# Fitting an antibody around an aspartate on a DUF739 protein

An aspartate sits near the end of a helix in a DUF739 domain-containing protein from Limosilactobacillus, flanked by cysteines and leucines. It offers a binder a negative charge beside a surface suited to nonpolar side chains. Our binder is an antibody Fv, made of heavy and light variable domains. All structures and binding outcomes here come from computer prediction, not laboratory measurement.

Target sequence: MENKMETERIKFDYSLLKQKMIENRYNITTLSRDLSIGRITLGYKLNSDTYFTQNQICKICDLLGIEYREIPNYFFREPV

Starting antibody: VH: EVQLVESGGGLVQPGGSLRLSCAASGLTISDGGMRWVRQAPGKGLEWVSLIGFFGATGYADSVKGRFIISRHNSKNILYLQMNSLRAEDTAVYFCAREEGYFYIYVWGQGTAVTVSA VL: DIQLTQSPSFLSASVGDRVTITCRASQGLPNRFAWYQQKPGRAPKLLIYAADKLQSGVPSRFSGSGSGTVFTLTISSLQPEDFATYYCQQHTPMTLTFGQGTKLEIK

This is the structural model for those sequences.
């Protein structure tokens, strides 16, 4: 039986993403609707308690006008 | 030279369907967002539909549920499937390319759609 | 939704005049604000992007400015070829809004 290595969950800083939401007049209610997920589920993702899927990242980028090259700055930002 | 060339317009009865095509040369449709914009005779510009860099689609309320934007990336063609056409859909339809998410810098010459009994 | 109100809707002026067209936005996004020229039977042509930046190949008599939610297009010395309809436009990621247009007729 092979051991599965348990990896510690990586935390990300979504402060820039939250600011981008405000600039585009999104809040948790309206963004969760456009992503077809629950408000509480999106809250967990924005607090870095759970991960965004790749499909969710792509949809958010189109919704907020985030270009491909900007993805690291918005979704993979290291906590301070 | 960058070009967008629309085709597929014509005369159609109310309730009919048309598929517009927009062939691109000198740019790659999948490298940025694309828009459809229409202009009724003697009227201003009206946004119709978009497809974003990552494939998200959007529609004006007046066409939502009736029109479907799509792209075929290997053929470098943008489409607008127009169903349940109404007289108020009569317009010249322009295909357009945006720069990032900021402004339109390339327009096609348009294709005319007339919806009349 | 962003709304754009353009004024005037119609403008008649002489060659050599300075003309100004105003566009009021419900939400000002200068980096997403543009002006287009459209001649009859033709596609629109980009004149100004990012509120005040002149597109390549556009004559320097065209200029744009923006303050808060008010944006202007200015033609400093009107030429006969400037007879056209002018549209302001604000681009959002998932929508596109045009002003209703200003038809400029040369006396």
């Amino acid at each position: 039986m092979e051991n599965k290595m348990e990896t510690e969950r990586i935390k990300f800083d979504y402060s820039l993403l939250k600011q981008k939401m405000i600039e585009n007049r999104y809040n948790i209610t309206t963004l969760s609707r456009d992503l077809s997920i629950g408000r509480i589920t999106l809250g967990y993702k924005l607090n870095s308690d759970t991960y965004f899927t790749q499909n969710q990242i792509c949809k958010i980028c189109d919704l907020l006008g985030i270009e491909y090259r900007e993805i690291p700055n918005y979704f993979f930002r290291e906590p301070v | 030279e960058v070009q967008l060339v629309e085709s597929g317009g014509g005369l159609v009865q109310p309730g009919g369907s048309l598929r517009l095509s927009c062939a691109a040369s000198g740019l790659t449709i999948s490298d940025g967002g694309m828009r459809w914009v229409r202009q009724a005779p003697g009227k201003g510009l009206e946004w119709v539909s978009l497809i974003g860099f990552f494939g998200a689609t959007g529609y004006a309320d007046s066409v939502k549920g009736r029109f479907i934007i799509s792209r075929h990336n290997s053929k470098n063609i943008l489409y607008l499937q127009m169903n349940s056409l109404r007289a108020e859909d009569t317009a010249v339809y322009f295909c357009a390319r945006e720069e990032g998410y900021f402004y339109i810098y390339v327009w096609g010459q348009g294709t005319a759609v007339t919806v009349s009994a | 939704d962003i709304q754009l109100t353009q004024s005037p809707s119609f403008l008649s002026a002489s060659v050599g005049d300075r003309v100004t067209i105003t566009c009021r936005a419900s939400q000002g996004l200068p980096n997403r604000f543009a002006w287009y020229q459209q001649k009859p039977g033709r596609a629109p042509k980009l004149l100004i992007y990012a509120a005040d930046k002149l597109q390549s190949g556009v004559p320097s008599r065209f200029s744009g400015s923006g303050s808060g939610t008010v944006f202007t297009l200015t033609i400093s010395s009107l030429q006969p070829e400037d007879f056209a309809t002018y549209y302001c436009q604000q681009h959002t990621p998932m929508t596109l809004t045009f002003g209703q247009g200003t038809k400029l007729e040369i006396k």

Numbering runs sequentially along each chain. Antibody residues are labelled heavy or light, and the rest belong to the target.

The aspartate is Asp62. In the starting model, heavy Phe53, Phe54, Gly55 and Ala56, all in the H2 binding loop, hydrogen bond to it through their backbone. Heavy Phe54 also lies against Cys58, Cys61, Tyr68 and Ile71, while heavy Tyr101 reaches Asp62, Gly65 and Glu67. Light Pro93 and Met94 meet Leu63, light Gln27 hydrogen bonds to Arg25, and light Arg32 sits near the similarly charged Lys20.

Each design mutates the current lead, initially this starting antibody, and is compared with it.

## Asp62 and the surrounding loops

Design 1 changes the binder by heavy Gly52Arg and heavy Phe53Arg, and predicted binding improves. Heavy Gly52 only grazed Asp62, whereas the arginine rests against it. Heavy Arg53 keeps the contact with Tyr68 but drops the backbone hydrogen bond to Asp62. Elsewhere, light Arg32 gains a hydrogen bond to Asn24, heavy Phe54 slips off Tyr68, and heavy Tyr101 lets go of Asp62. Positive charge plausibly suits the neighborhood of Asp62 and Glu67, though neither arginine can take sole credit. Both carry forward into the current lead.

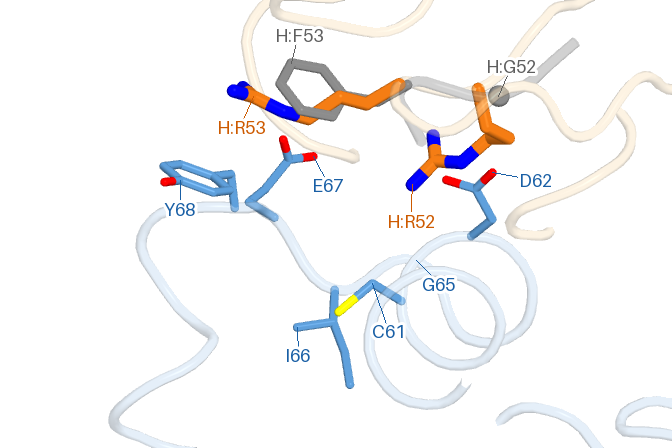
Heavy Gly52Arg and Phe53Arg near Asp62, Glu67 and Tyr68, with old side chains in gray, new ones in orange and target residues in blue. Only one of the repeated predictions is pictured each time, with dashes for its possible hydrogen bonds; the text goes by what most predictions agree on, which may be fewer bonds.

When design 2 introduces heavy Arg52Tyr and light Pro93Ser, predicted binding declines sharply. The lead has heavy Arg52 against Asp62 and light Pro93, in L3, against Asn24, Leu63, Leu64 and Gly65. The variant cannot be placed reliably, so its contacts are unknown. Tyrosine gives up the charge and serine gives up a rigid, nonpolar ring, and either loss could matter.

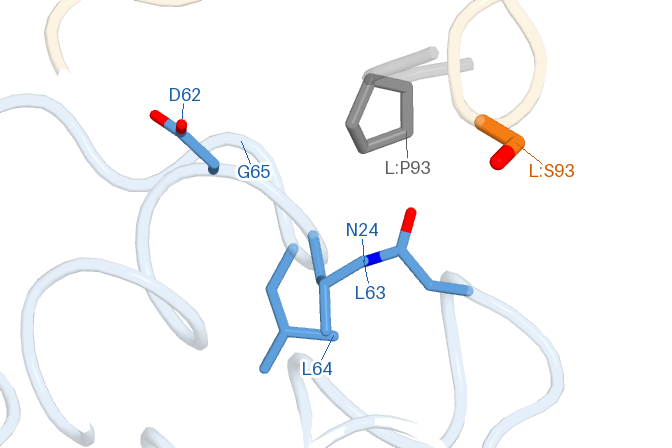
Light Pro93Ser overlaid on the earlier pose, beside Asn24, Leu63, Leu64 and Gly65.

In design 3, heavy Tyr105Asp with light Pro30Ile appears inconsequential for predicted binding. These positions, in H3 and L1, make no lasting contact with the target before or after, which may be why such different side chains are tolerated. The lead stays as it is.

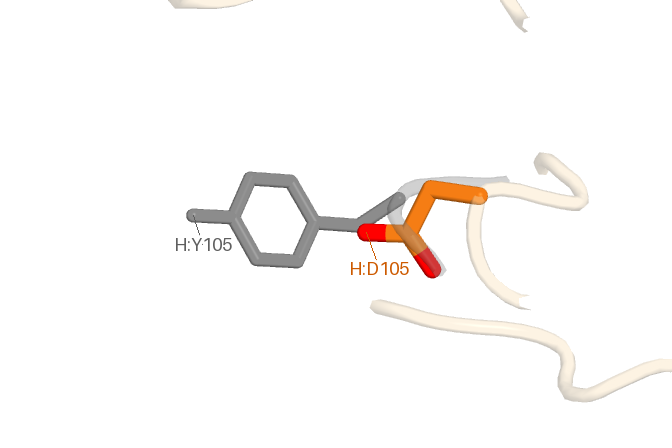
Heavy Tyr105Asp, with no target residue close enough to draw.

Design 4, the heavy Arg52Thr and light Asn31Asp variant, is predicted to be a much weaker binder than the lead. No dependable pose emerges. Threonine removes the positive charge beside Asp62, while the new aspartate puts a negative one where light Asn31 brushed Glu23. Both mutations could make an acidic surface harder to approach.

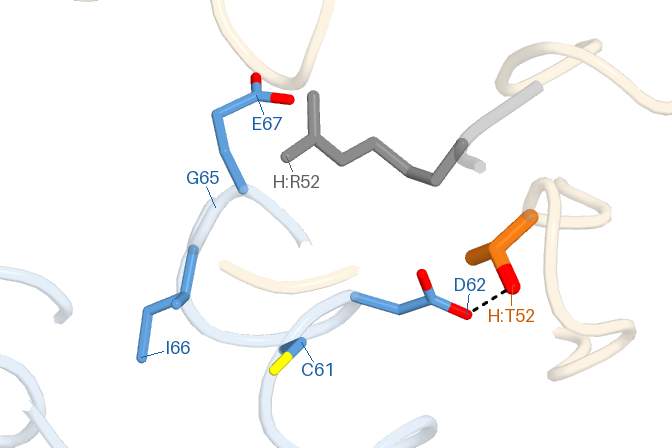
Heavy Arg52Thr near Cys61, Asp62 and Glu67.

## The Cys58 and Cys61 patch

Following heavy Phe54Ala and light Met94Asn in design 5, the modelled complex shows severely impaired binding. In the lead, the heavy Phe54 ring covers Cys58, Cys61 and Asp62, while light Met94 only skims Asp62. The variant has no reliable pose. Alanine's methyl group would leave much of the cysteine patch bare, though the light mutation may contribute too.

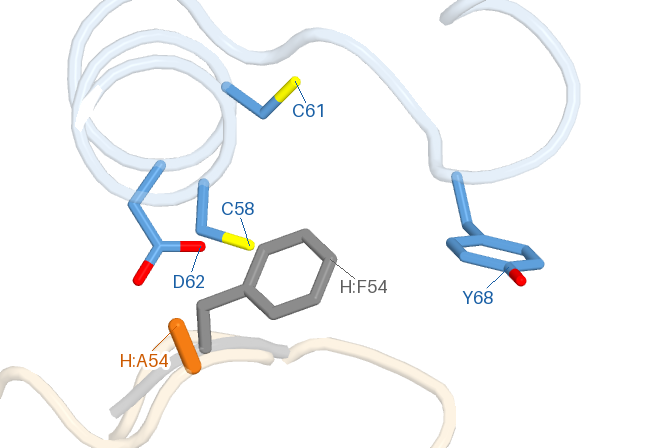
Heavy Phe54Ala overlaid on the earlier pose, facing Cys58, Cys61, Asp62 and Tyr68.

Design 6 combines heavy Phe54Leu with light Pro93Arg and falls far behind the lead in predicted binding. Its position on the target is uncertain. Leucine stays hydrophobic but lacks a flat face to lay over the cysteines, and arginine brings a long, charged chain to where proline sat compactly against Leu63 and Leu64.

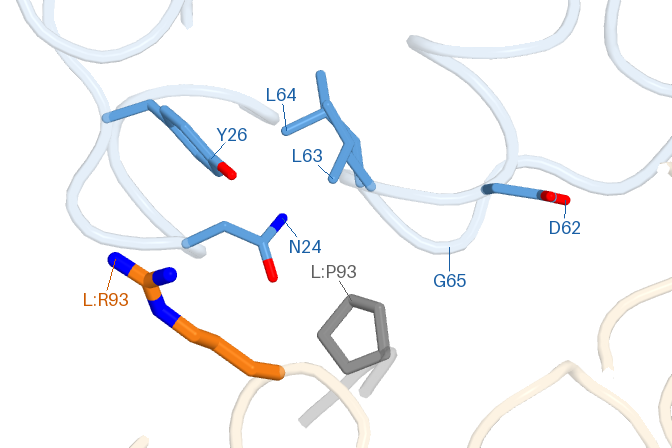
Light Pro93Arg overlaid on the earlier pose, near Asn24, Tyr26, Leu63 and Leu64.

Design 7 makes the mutations heavy Phe54Ile and light Met94Leu, and the predicted result is a large loss of binding, with no settled pose. The light mutation is a mild exchange at a residue with little target contact, so suspicion falls mainly on isoleucine. It branches close to the backbone and has less reach than phenylalanine, suggesting that hydrophobicity alone is not enough over the cysteines.

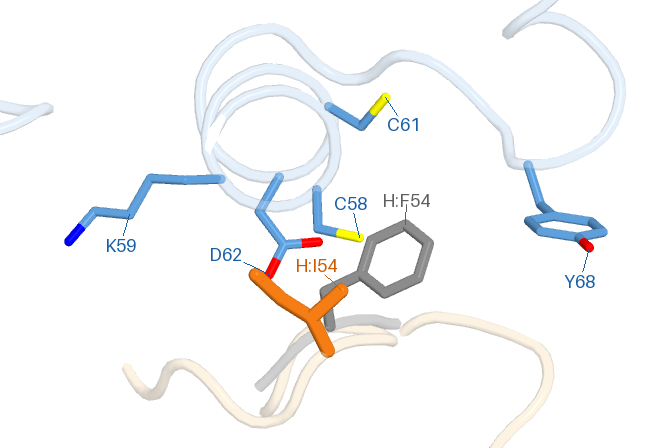
Heavy Phe54Ile overlaid on the earlier pose, near Cys58, Cys61 and Asp62.

With heavy Phe54Trp and light Arg32Leu introduced in design 8, predicted binding drops steeply. The model offers no trustworthy arrangement of the complex. Tryptophan is aromatic, but its larger ring system may not fit the cysteine patch. Leucine's side chain also cannot make the hydrogen bond that light Arg32 gives Asn24, so there are two plausible causes.

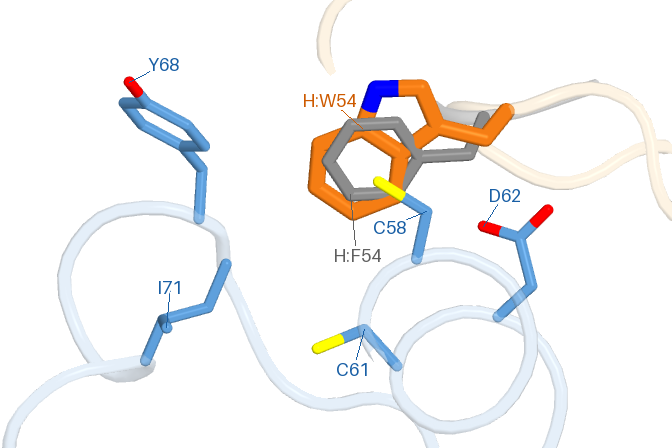
Heavy Phe54Trp beside Cys58, Cys61, Asp62, Tyr68 and Ile71.

In design 9, heavy Phe54Gln with light Leu29Tyr appears highly detrimental to predicted binding, and the pose is unresolved. Glutamine offers a flexible, polar chain where the cysteines had a nonpolar ring. Light Leu29 has no persistent target contact, which points toward the heavy mutation, although a tyrosine could disturb L1 from within.

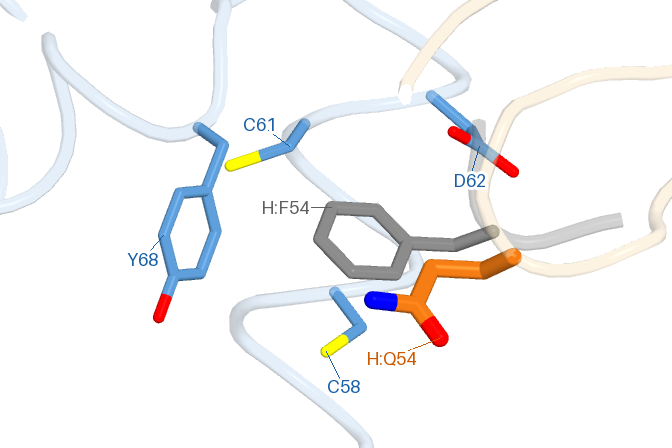
Heavy Phe54Gln overlaid on the earlier pose, near Cys58, Cys61 and Tyr68.

Design 10, carrying heavy Phe54Asp and light Arg32Gly, is expected to bind far more weakly than the lead. It finds no convincing placement. Aspartate would cover little of the cysteine patch and put a negative charge next to Asp62, while glycine removes the side chain that reaches Asn24.

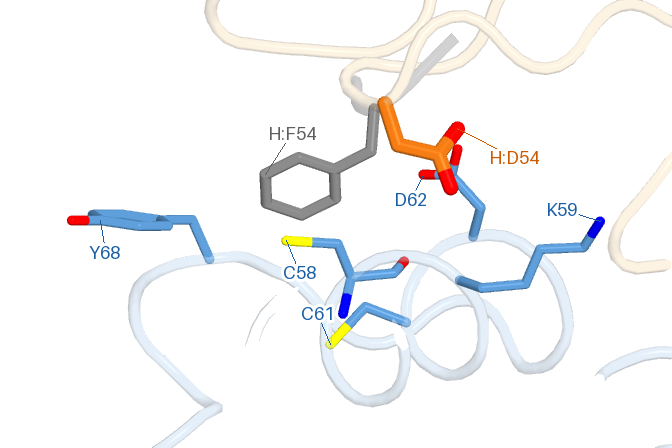
Heavy Phe54Asp overlaid on the earlier pose, near Cys58, Lys59, Cys61 and Asp62.

After heavy Phe54Ala and light Arg32Leu in design 11, the complex shows much poorer predicted binding and no well-defined pose. The ring over the cysteines and the hydrogen bond donor for Asn24 are removed together. Each mutation has now fared badly with two different partners, but neither has been tested alone.

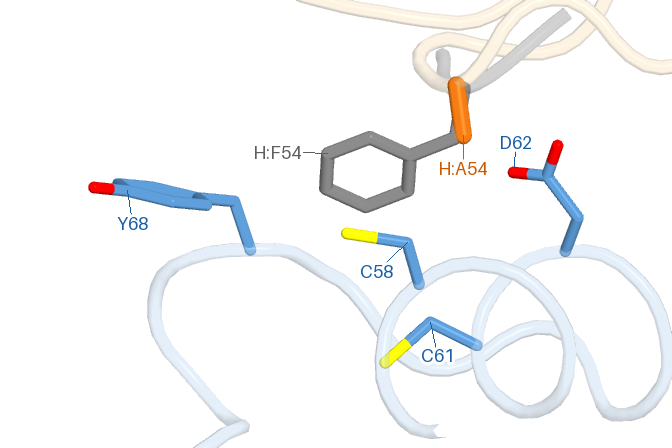
Heavy Phe54Ala overlaid on the earlier pose, with Cys58, Cys61, Asp62 and Tyr68.

## The H3 loop

Design 12 pairs heavy Phe102Gly with heavy Tyr103Arg and outperforms the lead by a wide margin in predicted binding. Neither H3 position holds a steady contact with the target before or after, so their contacts do not explain the gain. Shedding two bulky rings might let the loop settle differently, or the added charge might help at a distance. Both mutations join the current lead.

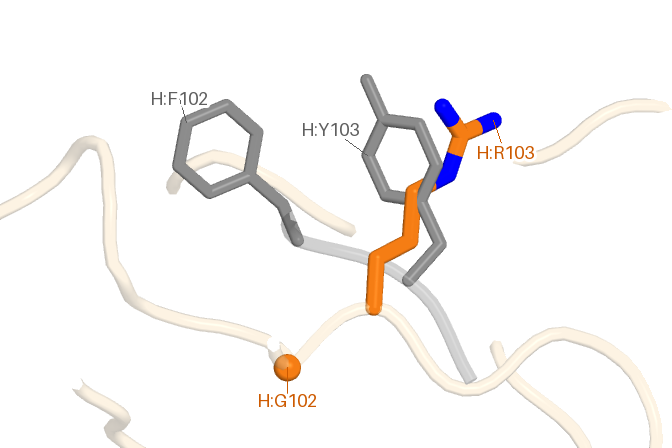
Heavy Phe102Gly and Tyr103Arg with the two binders overlaid and no target residue close enough to draw.

Design 13 alters this lead by heavy Gly55Tyr and heavy Tyr101Phe, and predicted binding is greatly impaired. In the lead, heavy Gly55 hydrogen bonds to Asp62 through its backbone and heavy Tyr101 leans on Gly65. The variant cannot be positioned with confidence. Phenylalanine removes only a hydroxyl, so the likelier culprit is the bulky replacement for glycine, a residue that allows backbone angles others find costly.

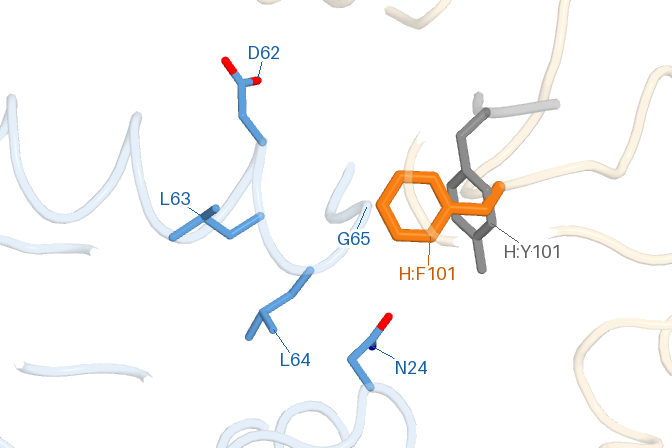
Heavy Tyr101Phe near Asn24, Asp62, Leu63 and Gly65.

## The H2 tip and the L3 edge

When design 14 brings in heavy Arg53Phe and heavy Phe54Tyr, predicted binding falls heavily. In the current lead, both original residues touch Tyr68 and form backbone hydrogen bonds to Asp62. No reliable pose remains after the mutations. Restoring the starting phenylalanine costs a positive charge, while tyrosine adds a polar hydroxyl to the ring covering the cysteines.

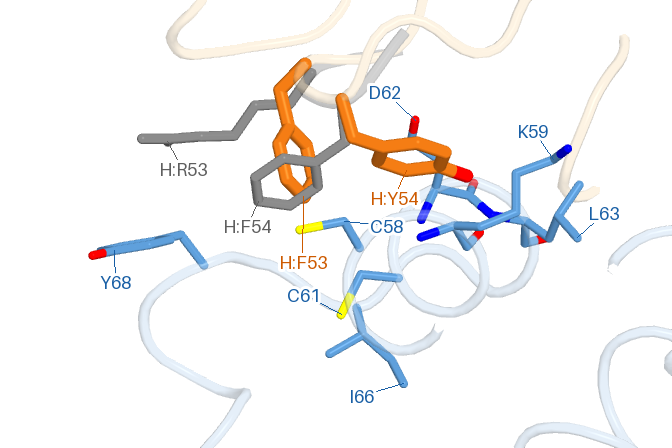
Heavy Arg53Phe and Phe54Tyr overlaid on the earlier pose, near Cys58, Cys61, Asp62 and Tyr68.

In design 15, heavy Phe54Tyr with light Asp52Ser appears very damaging to predicted binding, leaving the pose undetermined. Light Asp52, in L2, has no stable target contact, so this comes closer to testing the tyrosine alone. It suggests that even an added hydroxyl is hard to accommodate among Cys58, Cys61 and Tyr68.

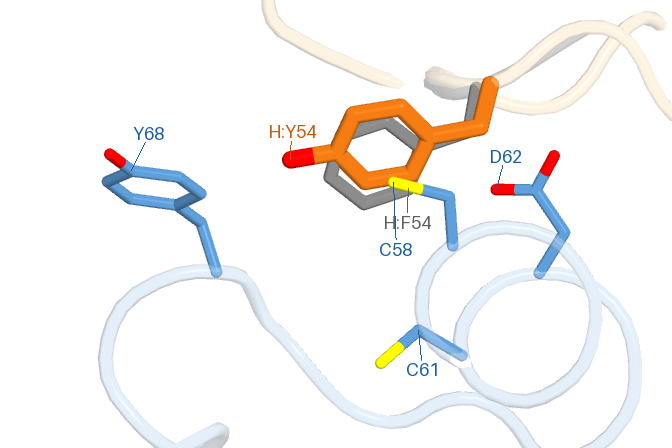
Heavy Phe54Tyr overlaid on the earlier pose, beside Cys58, Cys61, Asp62 and Tyr68.

Design 16, the heavy Ala56Ile and light Phe33Leu variant, is a far weaker predicted binder than the lead. Isoleucine keeps alanine's contact and backbone hydrogen bond with Asp62 and also reaches Lys59 and Leu63. Heavy Gly100 gains a backbone hydrogen bond to Glu67, but light Pro93 loses Leu63. Light position 33 stays off the target throughout.

The added contacts thus bring no predicted advantage, and the size of the drop is not obvious from them. Isoleucine may crowd the proline away from Leu63, or the smaller leucine may loosen the support under L1.

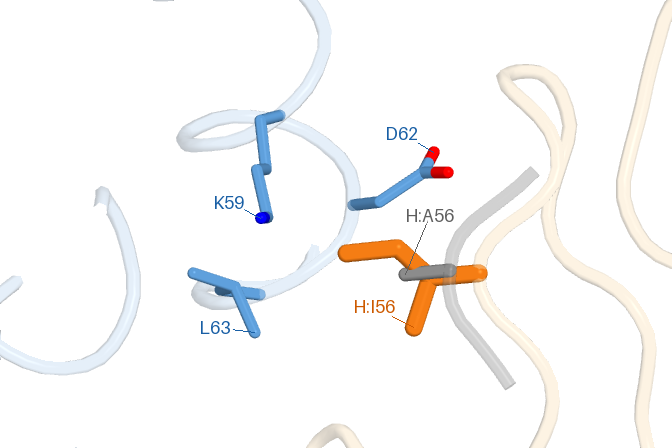
Heavy Ala56Ile beside Lys59, Asp62 and Leu63.

Following heavy Arg53Phe and light Pro93Ile in design 17, modelled binding is much worse and the complex has no dependable pose. The charge of the residue touching Asp62 and Tyr68 is lost. Isoleucine keeps a nonpolar surface for Leu63 and Leu64 but cannot constrain the backbone as proline does. Proline's compact rigidity could also account for the serine and arginine results, though each had a partner mutation.

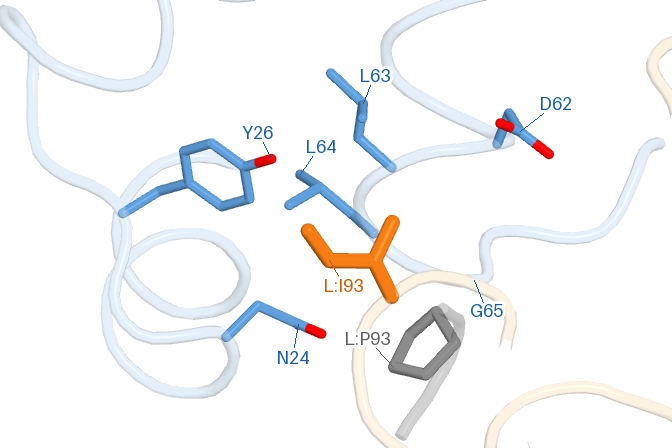
Light Pro93Ile near Asn24, Leu63, Leu64 and Gly65.

Design 18, with heavy Phe54Asn and heavy Gly55Leu, trails the lead badly in predicted binding and cannot be placed reliably. Asparagine is small and polar where a ring covered the cysteines and Tyr68. Leucine, like tyrosine before it, replaces the glycine and may distort the stretch of backbone that holds Asp62.

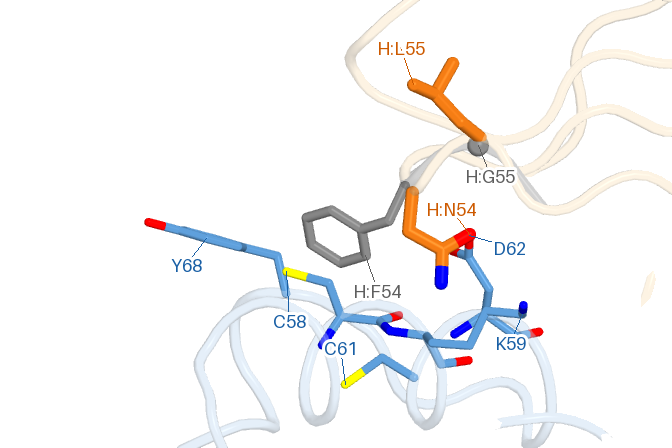
Heavy Phe54Asn and Gly55Leu overlaid on the earlier pose, near Cys58, Cys61, Asp62 and Tyr68.

## The whole interface

The best overall is design 12, which carries heavy Gly52Arg, Phe53Arg, Phe102Gly and Tyr103Arg and an unchanged light chain. It is predicted to bind far better than the starting antibody, with moderate confidence in the modelled interface.

Final antibody: VH: EVQLVESGGGLVQPGGSLRLSCAASGLTISDGGMRWVRQAPGKGLEWVSLIRRFGATGYADSVKGRFIISRHNSKNILYLQMNSLRAEDTAVYFCAREEGYGRIYVWGQGTAVTVSA VL: DIQLTQSPSFLSASVGDRVTITCRASQGLPNRFAWYQQKPGRAPKLLIYAADKLQSGVPSRFSGSGSGTVFTLTISSLQPEDFATYYCQQHTPMTLTFGQGTKLEIK

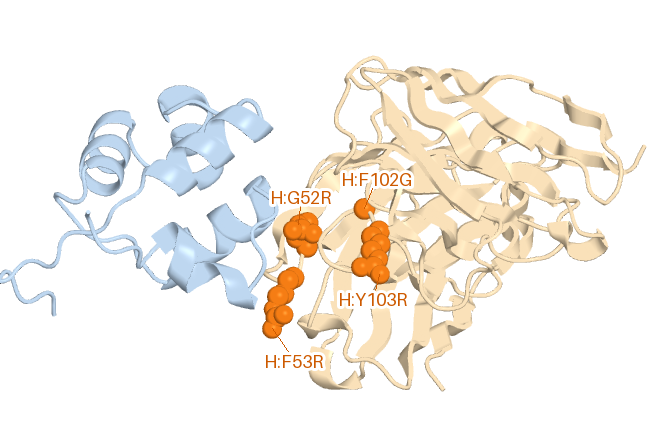
The final complex, with the target in pale blue, the binder in pale orange and side chains that differ from the start as orange spheres.

The predictions favor a binder that cradles Asp62 with the backbone of heavy residues 53 to 56, keeping glycine at 55 and a small alanine at 56. They favor arginines at heavy 52, which hydrogen bonds to the Asp62 backbone in the final model, and at heavy 53, against Tyr68. Over Cys58 and Cys61 they favor phenylalanine at heavy 54, since every smaller, larger or more polar replacement belongs to a much weaker predicted binder.

Around this center, the favored design has light Pro93 against Leu63 and Leu64, light Met94 on Leu63, light Arg32 donating a hydrogen bond to Asn24, and heavy Tyr101 on Gly65. Away from the target, it has glycine and arginine in place of the rings at heavy 102 and 103.

Because the mutations come in pairs, each single preference is an inference. Taken together, the predictions argue against altering the ring over the cysteines, adding bulk at heavy 55 or 56, replacing the L3 proline, and removing positive charge or adding negative charge near the target's acidic residues.